# Nanobody variants against a TIGR03084 family protein

The target was a TIGR03084 family protein, possibly a single domain of it. Its site was a largely nonpolar surface where a proline-rich loop lay among helices.

Target sequence: MINEILDDLRAESAVLDDLVAPLDDWSAPTPAAGWTVAHQISHLRWTDRIAVLAATDPDAFAERLKTASPDLVDVGAAEPVTLAEWRASRVALEEALLGVPAGGKVPWFGPPMSPASMATARLMETWAHGQDVADALGVVREPTARLKHVAHIAVRAFGYAFLVNGMSAPQEPVRVQLTGPGGEVWAWGPEDAENRITGPALDFCLLATRRRHRDDLAVTAVGDVARAWLPIAQAFAGPPGSGREKESS

Starting nanobody (VHH): QVQLVESGGGMVQPGGSLRLSCAASGFSLLEAWNSWVRRAPGKGPEWVSTIMAYSQSASYADSVKGRFTISRDNAKNTLYLQMNSLKPEDTALYYCATYTRDDDLLDVHWGQGTQVTVSS

Folding the sequences together gives this model.
Amino acid sequence: MINEILDDLRAESAVLDDLVAPLDDWSAPTPAAGWTVAHQISHLRWTDRIAVLAATDPDAFAERLKTASPDLVDVGAAEPVTLAEWRASRVALEEALLGVPAGGKVPWFGPPMSPASMATARLMETWAHGQDVADALGVVREPTARLKHVAHIAVRAFGYAFLVNGMSAPQEPVRVQLTGPGGEVWAWGPEDAENRITGPALDFCLLATRRRHRDDLAVTAVGDVARAWLPIAQAFAGPPGSGREKESS
Amino acid sequence: QVQLVESGGGMVQPGGSLRLSCAASGFSLLEAWNSWVRRAPGKGPEWVSTIMAYSQSASYADSVKGRFTISRDNAKNTLYLQMNSLKPEDTALYYCATYTRDDDLLDVHWGQGTQVTVSS
Repeated sequence: MINEILDDLRAESAVLDDLVAPLDDWSAPTPAAGWTVAHQISHLRWTDRIAVLAATDPDAFAERLKTASPDLVDVGAAEPVTLAEWRASRVALEEALLGVPAGGKVPWFGPPMSPASMATARLMETWAHGQDVADALGVVREPTARLKHVAHIAVRAFGYAFLVNGMSAPQEPVRVQLTGPGGEVWAWGPEDAENRITGPALDFCLLATRRRHRDDLAVTAVGDVARAWLPIAQAFAGPPGSGREKESS
Repeated sequence: QVQLVESGGGMVQPGGSLRLSCAASGFSLLEAWNSWVRRAPGKGPEWVSTIMAYSQSASYADSVKGRFTISRDNAKNTLYLQMNSLKPEDTALYYCATYTRDDDLLDVHWGQGTQVTVSS
């Protein structure tokens, strides 16, 4: 049910909102090169508005993107933003996704997706950009069960990670088995697969969103496919963030 | 019935240019990730370029960056690869590949390929 995902998105957004609302200004640089806290929030607001357009008027979305510049992500992030505008864009997004007819799809920068999948992608984006803000502020966020959404997208993006790195996607199955914040086991793939990824869910999500280098994390790969995947793992490669590079700490 | 048909290959001297086409039927290229992949003699597949759905956003392998341009004509449902400053190492069979989404997995469709030969 999309309502459960939207509740989790709202909770994730509230964590980031709490970090930025008390700040005197948003000029602090973040680990994303050239992006301040303001850029991070503007990007989330901008992406919300594009998703609203995609959900409510798919033809207008397609028309707008025909002539979009190659740097549209940086342009969107550079737009001035207020906290009130970002809060409004989050509300508009929820309403737009709930308004999509049953069985309807939302266009995006990849194959169209369900409103539930779009909400999940927005949650992953909010968490990942929120990590850049937390890092800028020197804050350690408490991991939550919402990390399962981020891990799920990263697992589903397996083949895409190989493709954007100029590699053929392997056909052998991979077992991803993660330890959640409460000690839970979260698993994808066949239990008896030779290729395996294990570790804390937080570490896997940081790896897959490129917010930390694998050598700084407790994620383990066994088998040739798993070892090839770990350095290139990528949760979402939409236009926002498609230009980011891995960084060693 | 999904079908991809490549054309535009041929022989060309180093430094020359070619434009490859991939005509698609049975689905819309606008709604998919569309790629060019090449296979040189005795080698495995090498990804060349991808254009994103709904936009002009594209990515390229380092080996072709600045020389090749991928584009999509939505009215003709046709994918293109403009290849300039061709080198002998660009000699390969070039395939278009289309990526669509089926709930949990990418679904990939391939053309039969068109041969590009770059020789002095």

All structures and binding outcomes here were predicted, not measured. Numbering runs sequentially along each chain and follows no antibody scheme.

At the start, all three of the binder's CDRs met the target loop running from P107 to P112. CDR2 also reached target F61 and L65 on one helix, while CDR1 and CDR3 reached Y160 and L163 on another. Each candidate was compared with the working design, meaning the best sequence up to that point.

## Y54V

Applied to the starting binder, Y54V was predicted to be detrimental to binding. This CDR2 tyrosine had rested against target F61, P107 and P112, a gap that valine was probably too short to span. The candidate could not be placed reliably and was dropped.

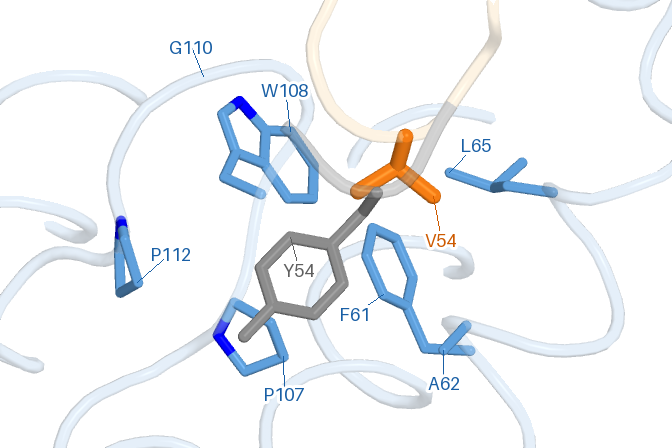
Y54V near target F61, P107 and P112, with the old side chain gray, the new one orange and target residues blue. Throughout, dashed lines are the polar contacts of just the one model drawn; the text counts only contacts that most of the models share.

## Y54F

The Y54F variant was expected to bind more weakly than the working design, which stayed unchanged. Phenylalanine kept the ring, yet gave no dependable binding geometry. That suggested a role for the hydroxyl, although the tyrosine's contacts showed no hydrogen bond to explain it.

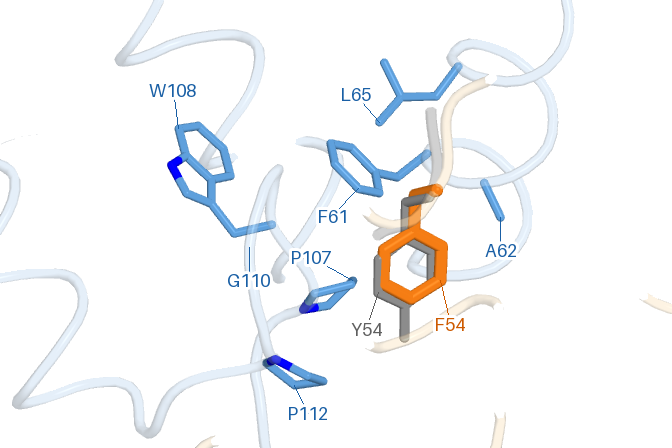
Y54F beside target F61, L65, P107 and P112.

## W33I

W33I, in CDR1, likely favored complex formation, according to the prediction. Tryptophan had hydrogen-bonded to the backbone of target F109 and lain against G110, P111 and Y160. Isoleucine gave up the bond but kept the packing, and binder M52, Y99 and L106 gained contacts with target A237, P111 and R156, respectively. Perhaps the smaller side chain let the neighboring loops settle closer. W33I was carried forward.

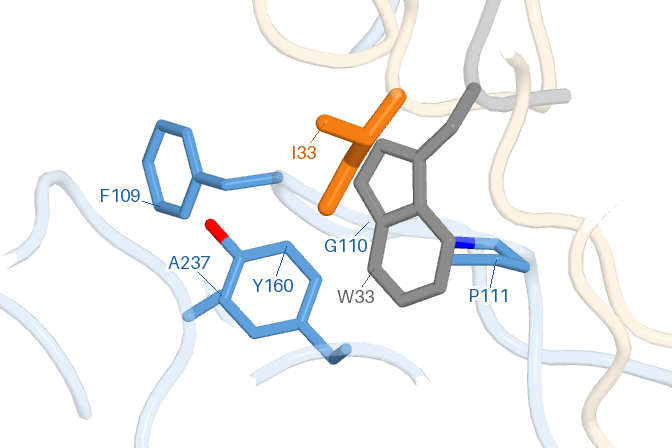
W33I among target F109, G110, P111 and Y160.

## T100I/V108K

For T100I/V108K, the prediction was a large loss of affinity. In CDR3, T100 had only grazed target P111, whereas V108 had sat against target G159 and L163. A charged lysine on that nonpolar patch was a plausible cause, but neither change was tried alone and no reliable complex emerged. Both were discarded.

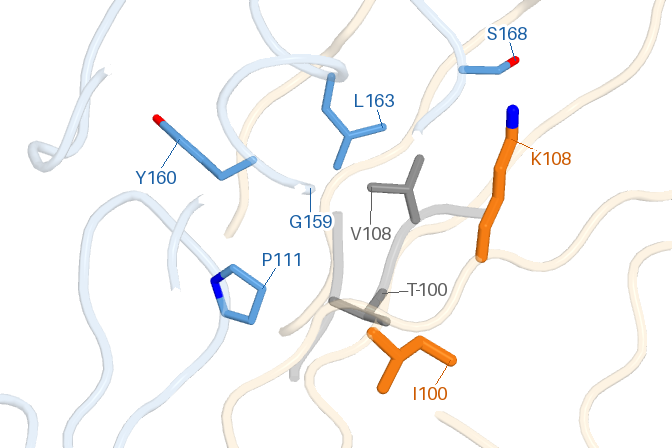
T100I/V108K with target P111, G159 and L163.

## R101Y

In this binder, R101Y was predicted to be strongly detrimental to binding and was not kept. The CDR3 arginine had lain along target P111 and M113 and hydrogen-bonded to the P112 backbone, despite the like charge of target R156 nearby. A rigid ring may have been unable to reproduce that bond, though the candidate's placement was too uncertain to tell.

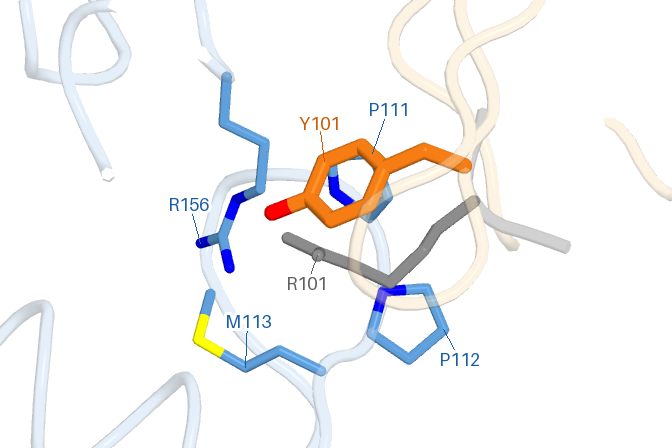
R101Y near target P111, P112, M113 and R156.

## Y54I

One would have expected the Y54I variant to bind far more weakly than the working design. Tyrosine had covered target F61, A62, P107 and P112, while isoleucine yielded no trustworthy arrangement. Hydrophobicity alone appeared insufficient here, and Y54 stayed.

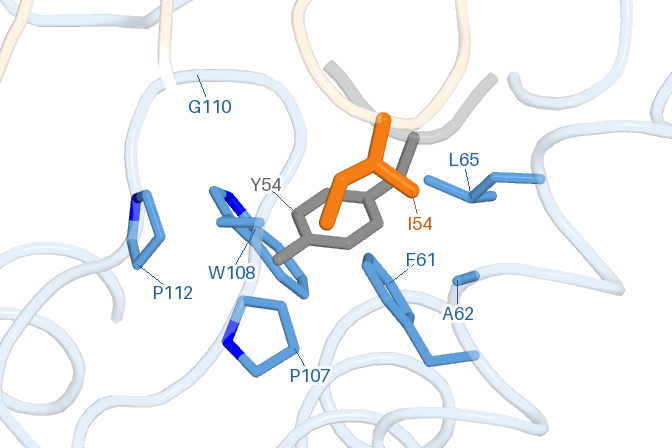
Y54I beside target F61, A62, P107 and P112.

## D104Q

As modelled, D104Q likely left complex formation about unchanged. The CDR3 aspartate had hydrogen-bonded to target S117 and, through its own backbone, to target R156; glutamine held no steady contact. Binder R101 also lost its packing on target P111 and M113, and binder L106 shifted from target R156 to P111. The lost contacts seemed dispensable or compensated, and the working design kept D104.

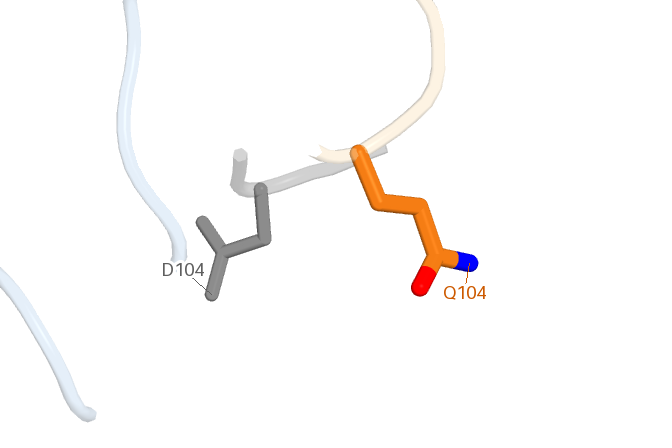
D104Q, with the old binder laid onto the new pose.

## R101I

Variant R101I came with a large predicted loss of affinity and was set aside. Isoleucine still touched target P111 but lacked the M113 contact and the bond to the P112 backbone. A new contact between binder W47 and target P239 did not make up for this. Arginine's reach and its ability to donate a hydrogen bond probably mattered.

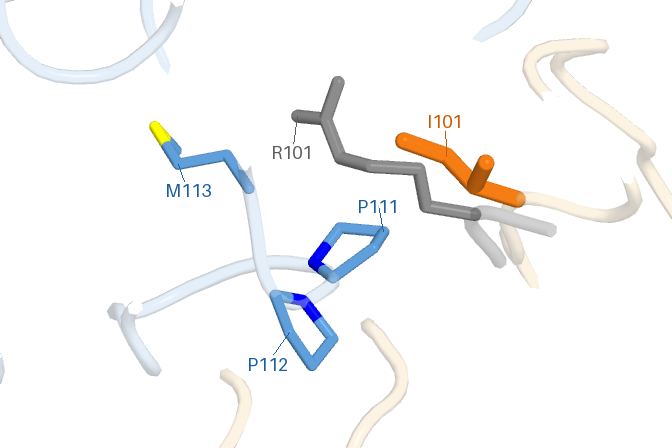
R101I next to target P111, P112 and M113.

## S57I

Applied to the working design, S57I was predicted to benefit binding. This CDR2 serine had made no lasting contact, whereas isoleucine reached target L72 and F109, presumably burying nonpolar surface that had gone unused. Elsewhere, binder D104 gained a bond to the target S114 backbone, and binder R101 no longer sat close to target R156. S57I joined W33I in the working design.

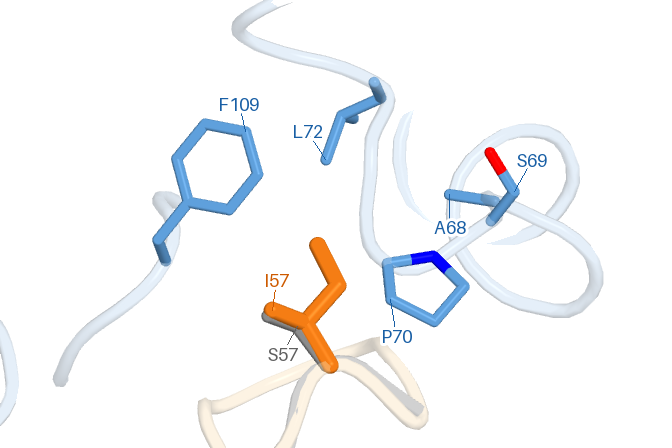
S57I with target A68, P70, L72 and F109.

## Y99I/R101Y

The Y99I/R101Y candidate was expected to bind more weakly than the working design. In CDR3, I99 kept target Y160 and L163 but lost P111. Y101 retained the packing on target P111 and M113, but bonded to S117 in place of the P112 backbone, while binder D104 lost its bonds to target S114 and S117. This fitted a role for the P112 bond, although the two changes could not be separated here. Neither was retained.

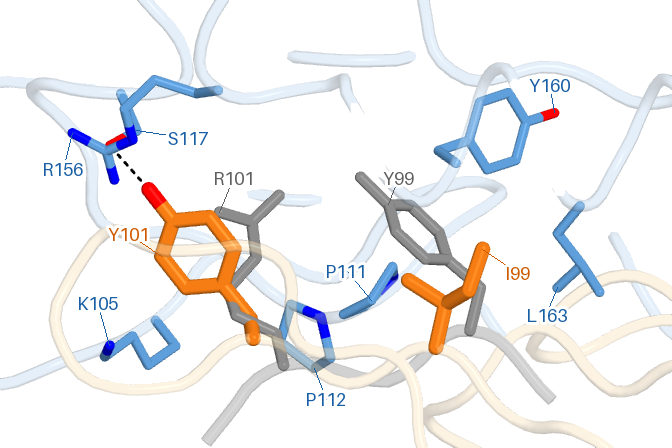
Y99I/R101Y among target P111, P112, S117, Y160 and L163.

## L106F

By the prediction, L106F likely disfavored complex formation, so leucine stayed. Both side chains leaned on target R156, but with phenylalanine, binder R101 lost its bond to the target P112 backbone and binder D104 its bonds to target S114. The bulkier ring may have nudged CDR3 out of position.

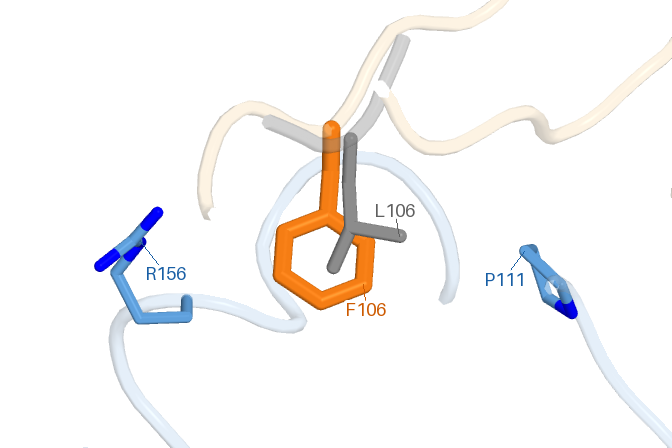
L106F near target P111 and R156.

## E31M

For E31M, predicted affinity was about level with the working design. Glutamate and methionine both rested on target P112, suggesting that charge mattered little at this CDR1 position. Binder A53 gained packing on target F109, and binder D104 lost its bond to the target S114 backbone. The change was not adopted.

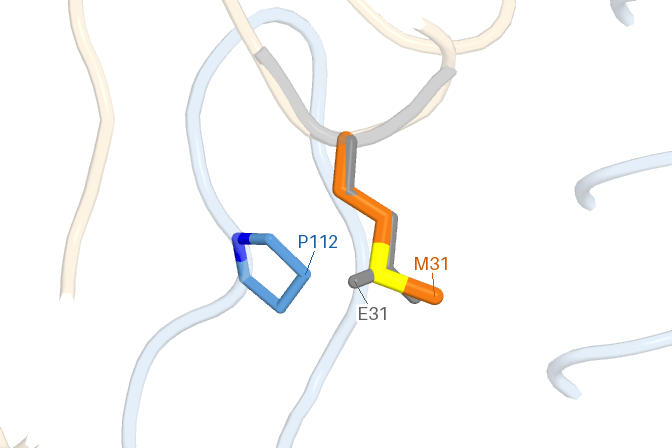
E31M beside target P112.

## M52V/A53M

Together, M52V/A53M were predicted to be highly detrimental to binding. In CDR2, M52 had lain against target F109, while A53 had made a backbone-to-backbone hydrogen bond with F109 and sat against target G110. Methionine may have crowded that close approach, or valine may have fallen short of F109. No convincing complex was available to decide, and the pair was dropped.

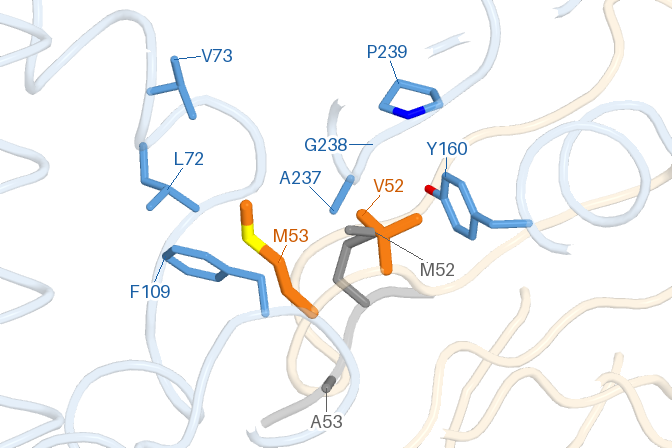
M52V/A53M with target L72, F109, Y160 and A237.

## D104G

One would have expected the D104G variant to bind about as tightly as the working design. Glycine gave up the hydrogen bonds to target S114 and S117. Binder Y54 lost target L65 and binder R101 its packing on P111 and M113, while binder A53 and L106 picked up target F109 and P111, respectively. Again the aspartate's bonds appeared to add little overall, but with no gain, D104 remained.

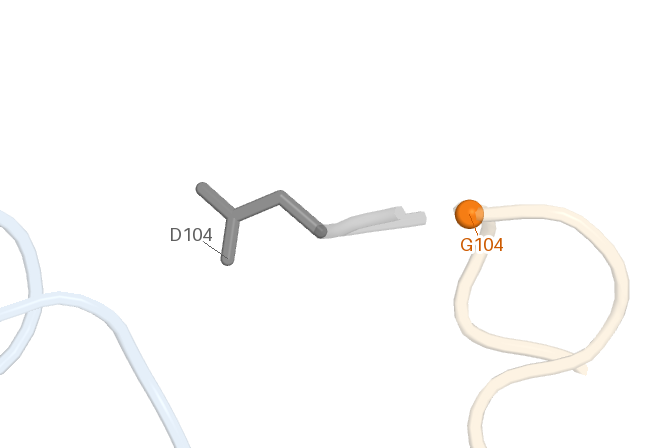
D104G, with the old binder superimposed on the new pose.

## M52L/S55Q

In the model, M52L/S55Q likely disfavored complex formation by a wide margin. Leucine only brushed target F109, where methionine had packed, while glutamine kept serine's contact with target L65. A looser fit at F109 was a reasonable explanation, but a cost from the larger polar residue at 55 could not be excluded. Neither CDR2 change was kept.

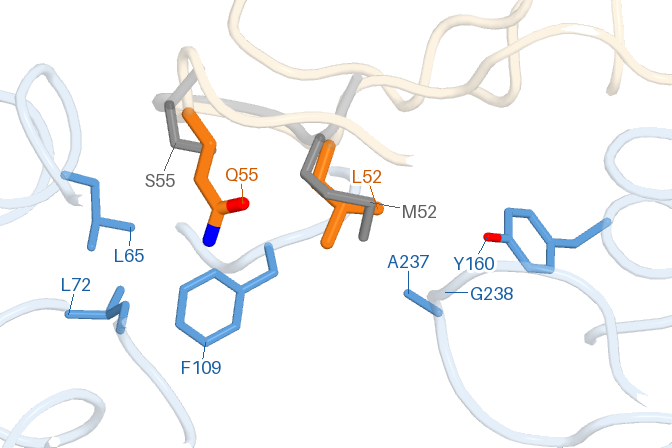
M52L/S55Q near target L65, L72 and F109.

## S35V/M52I

Variant S35V/M52I gave a predicted gain in affinity. In CDR1, serine had scarcely reached target L163, whereas valine packed against it, a better match for a leucine. I52 preserved the contact with target F109, and binder I57 added target A68 and P70. Either change or both could have been responsible, and both were carried forward.

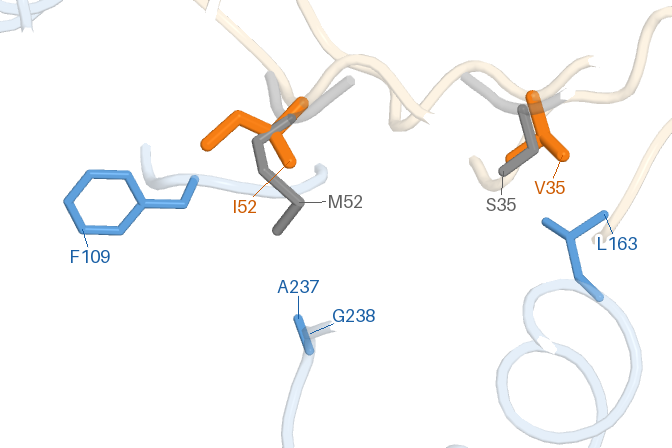
S35V/M52I with target F109, L163 and A237.

## W33I/S35V/M52I/S57I

The best design overall combined these changes. It was predicted to bind far better than the start, with a confidently modelled interface.

Final sequence: QVQLVESGGGMVQPGGSLRLSCAASGFSLLEAINVWVRRAPGKGPEWVSTIIAYSQIASYADSVKGRFTISRDNAKNTLYLQMNSLKPEDTALYYCATYTRDDDLLDVHWGQGTQVTVSS

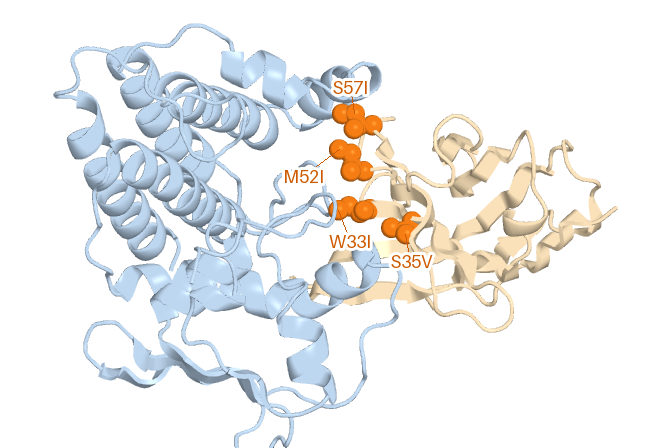
The whole final complex, with the target pale blue, the binder pale orange and side chains that differ from the start as orange spheres.

## What the target wanted from a binder

The predictions favored nonpolar packing around a few specific anchors on the target's proline-rich loop. Binder Y54 bridged that loop and the F61 helix, and did better than valine, isoleucine or even phenylalanine. Binder R101 bonded to the target P112 backbone and did better than tyrosine or isoleucine. Small A53 held a backbone bond to target F109, though it was never changed alone.

Around these, the predictions favored branched aliphatic side chains: isoleucine at binder 33 against target G110, P111 and Y160, isoleucine at 57 toward target L72, and, as a pair, V35 on target L163 with I52 on target F109. Binder positions 31 and 104 tolerated the replacements tried without improving.

They argued against replacing Y54 or R101 and against phenylalanine at 106. From paired changes only, they also cautioned against a charge at binder 108, extra bulk at 53, and a side chain at 52 that lost its hold on target F109.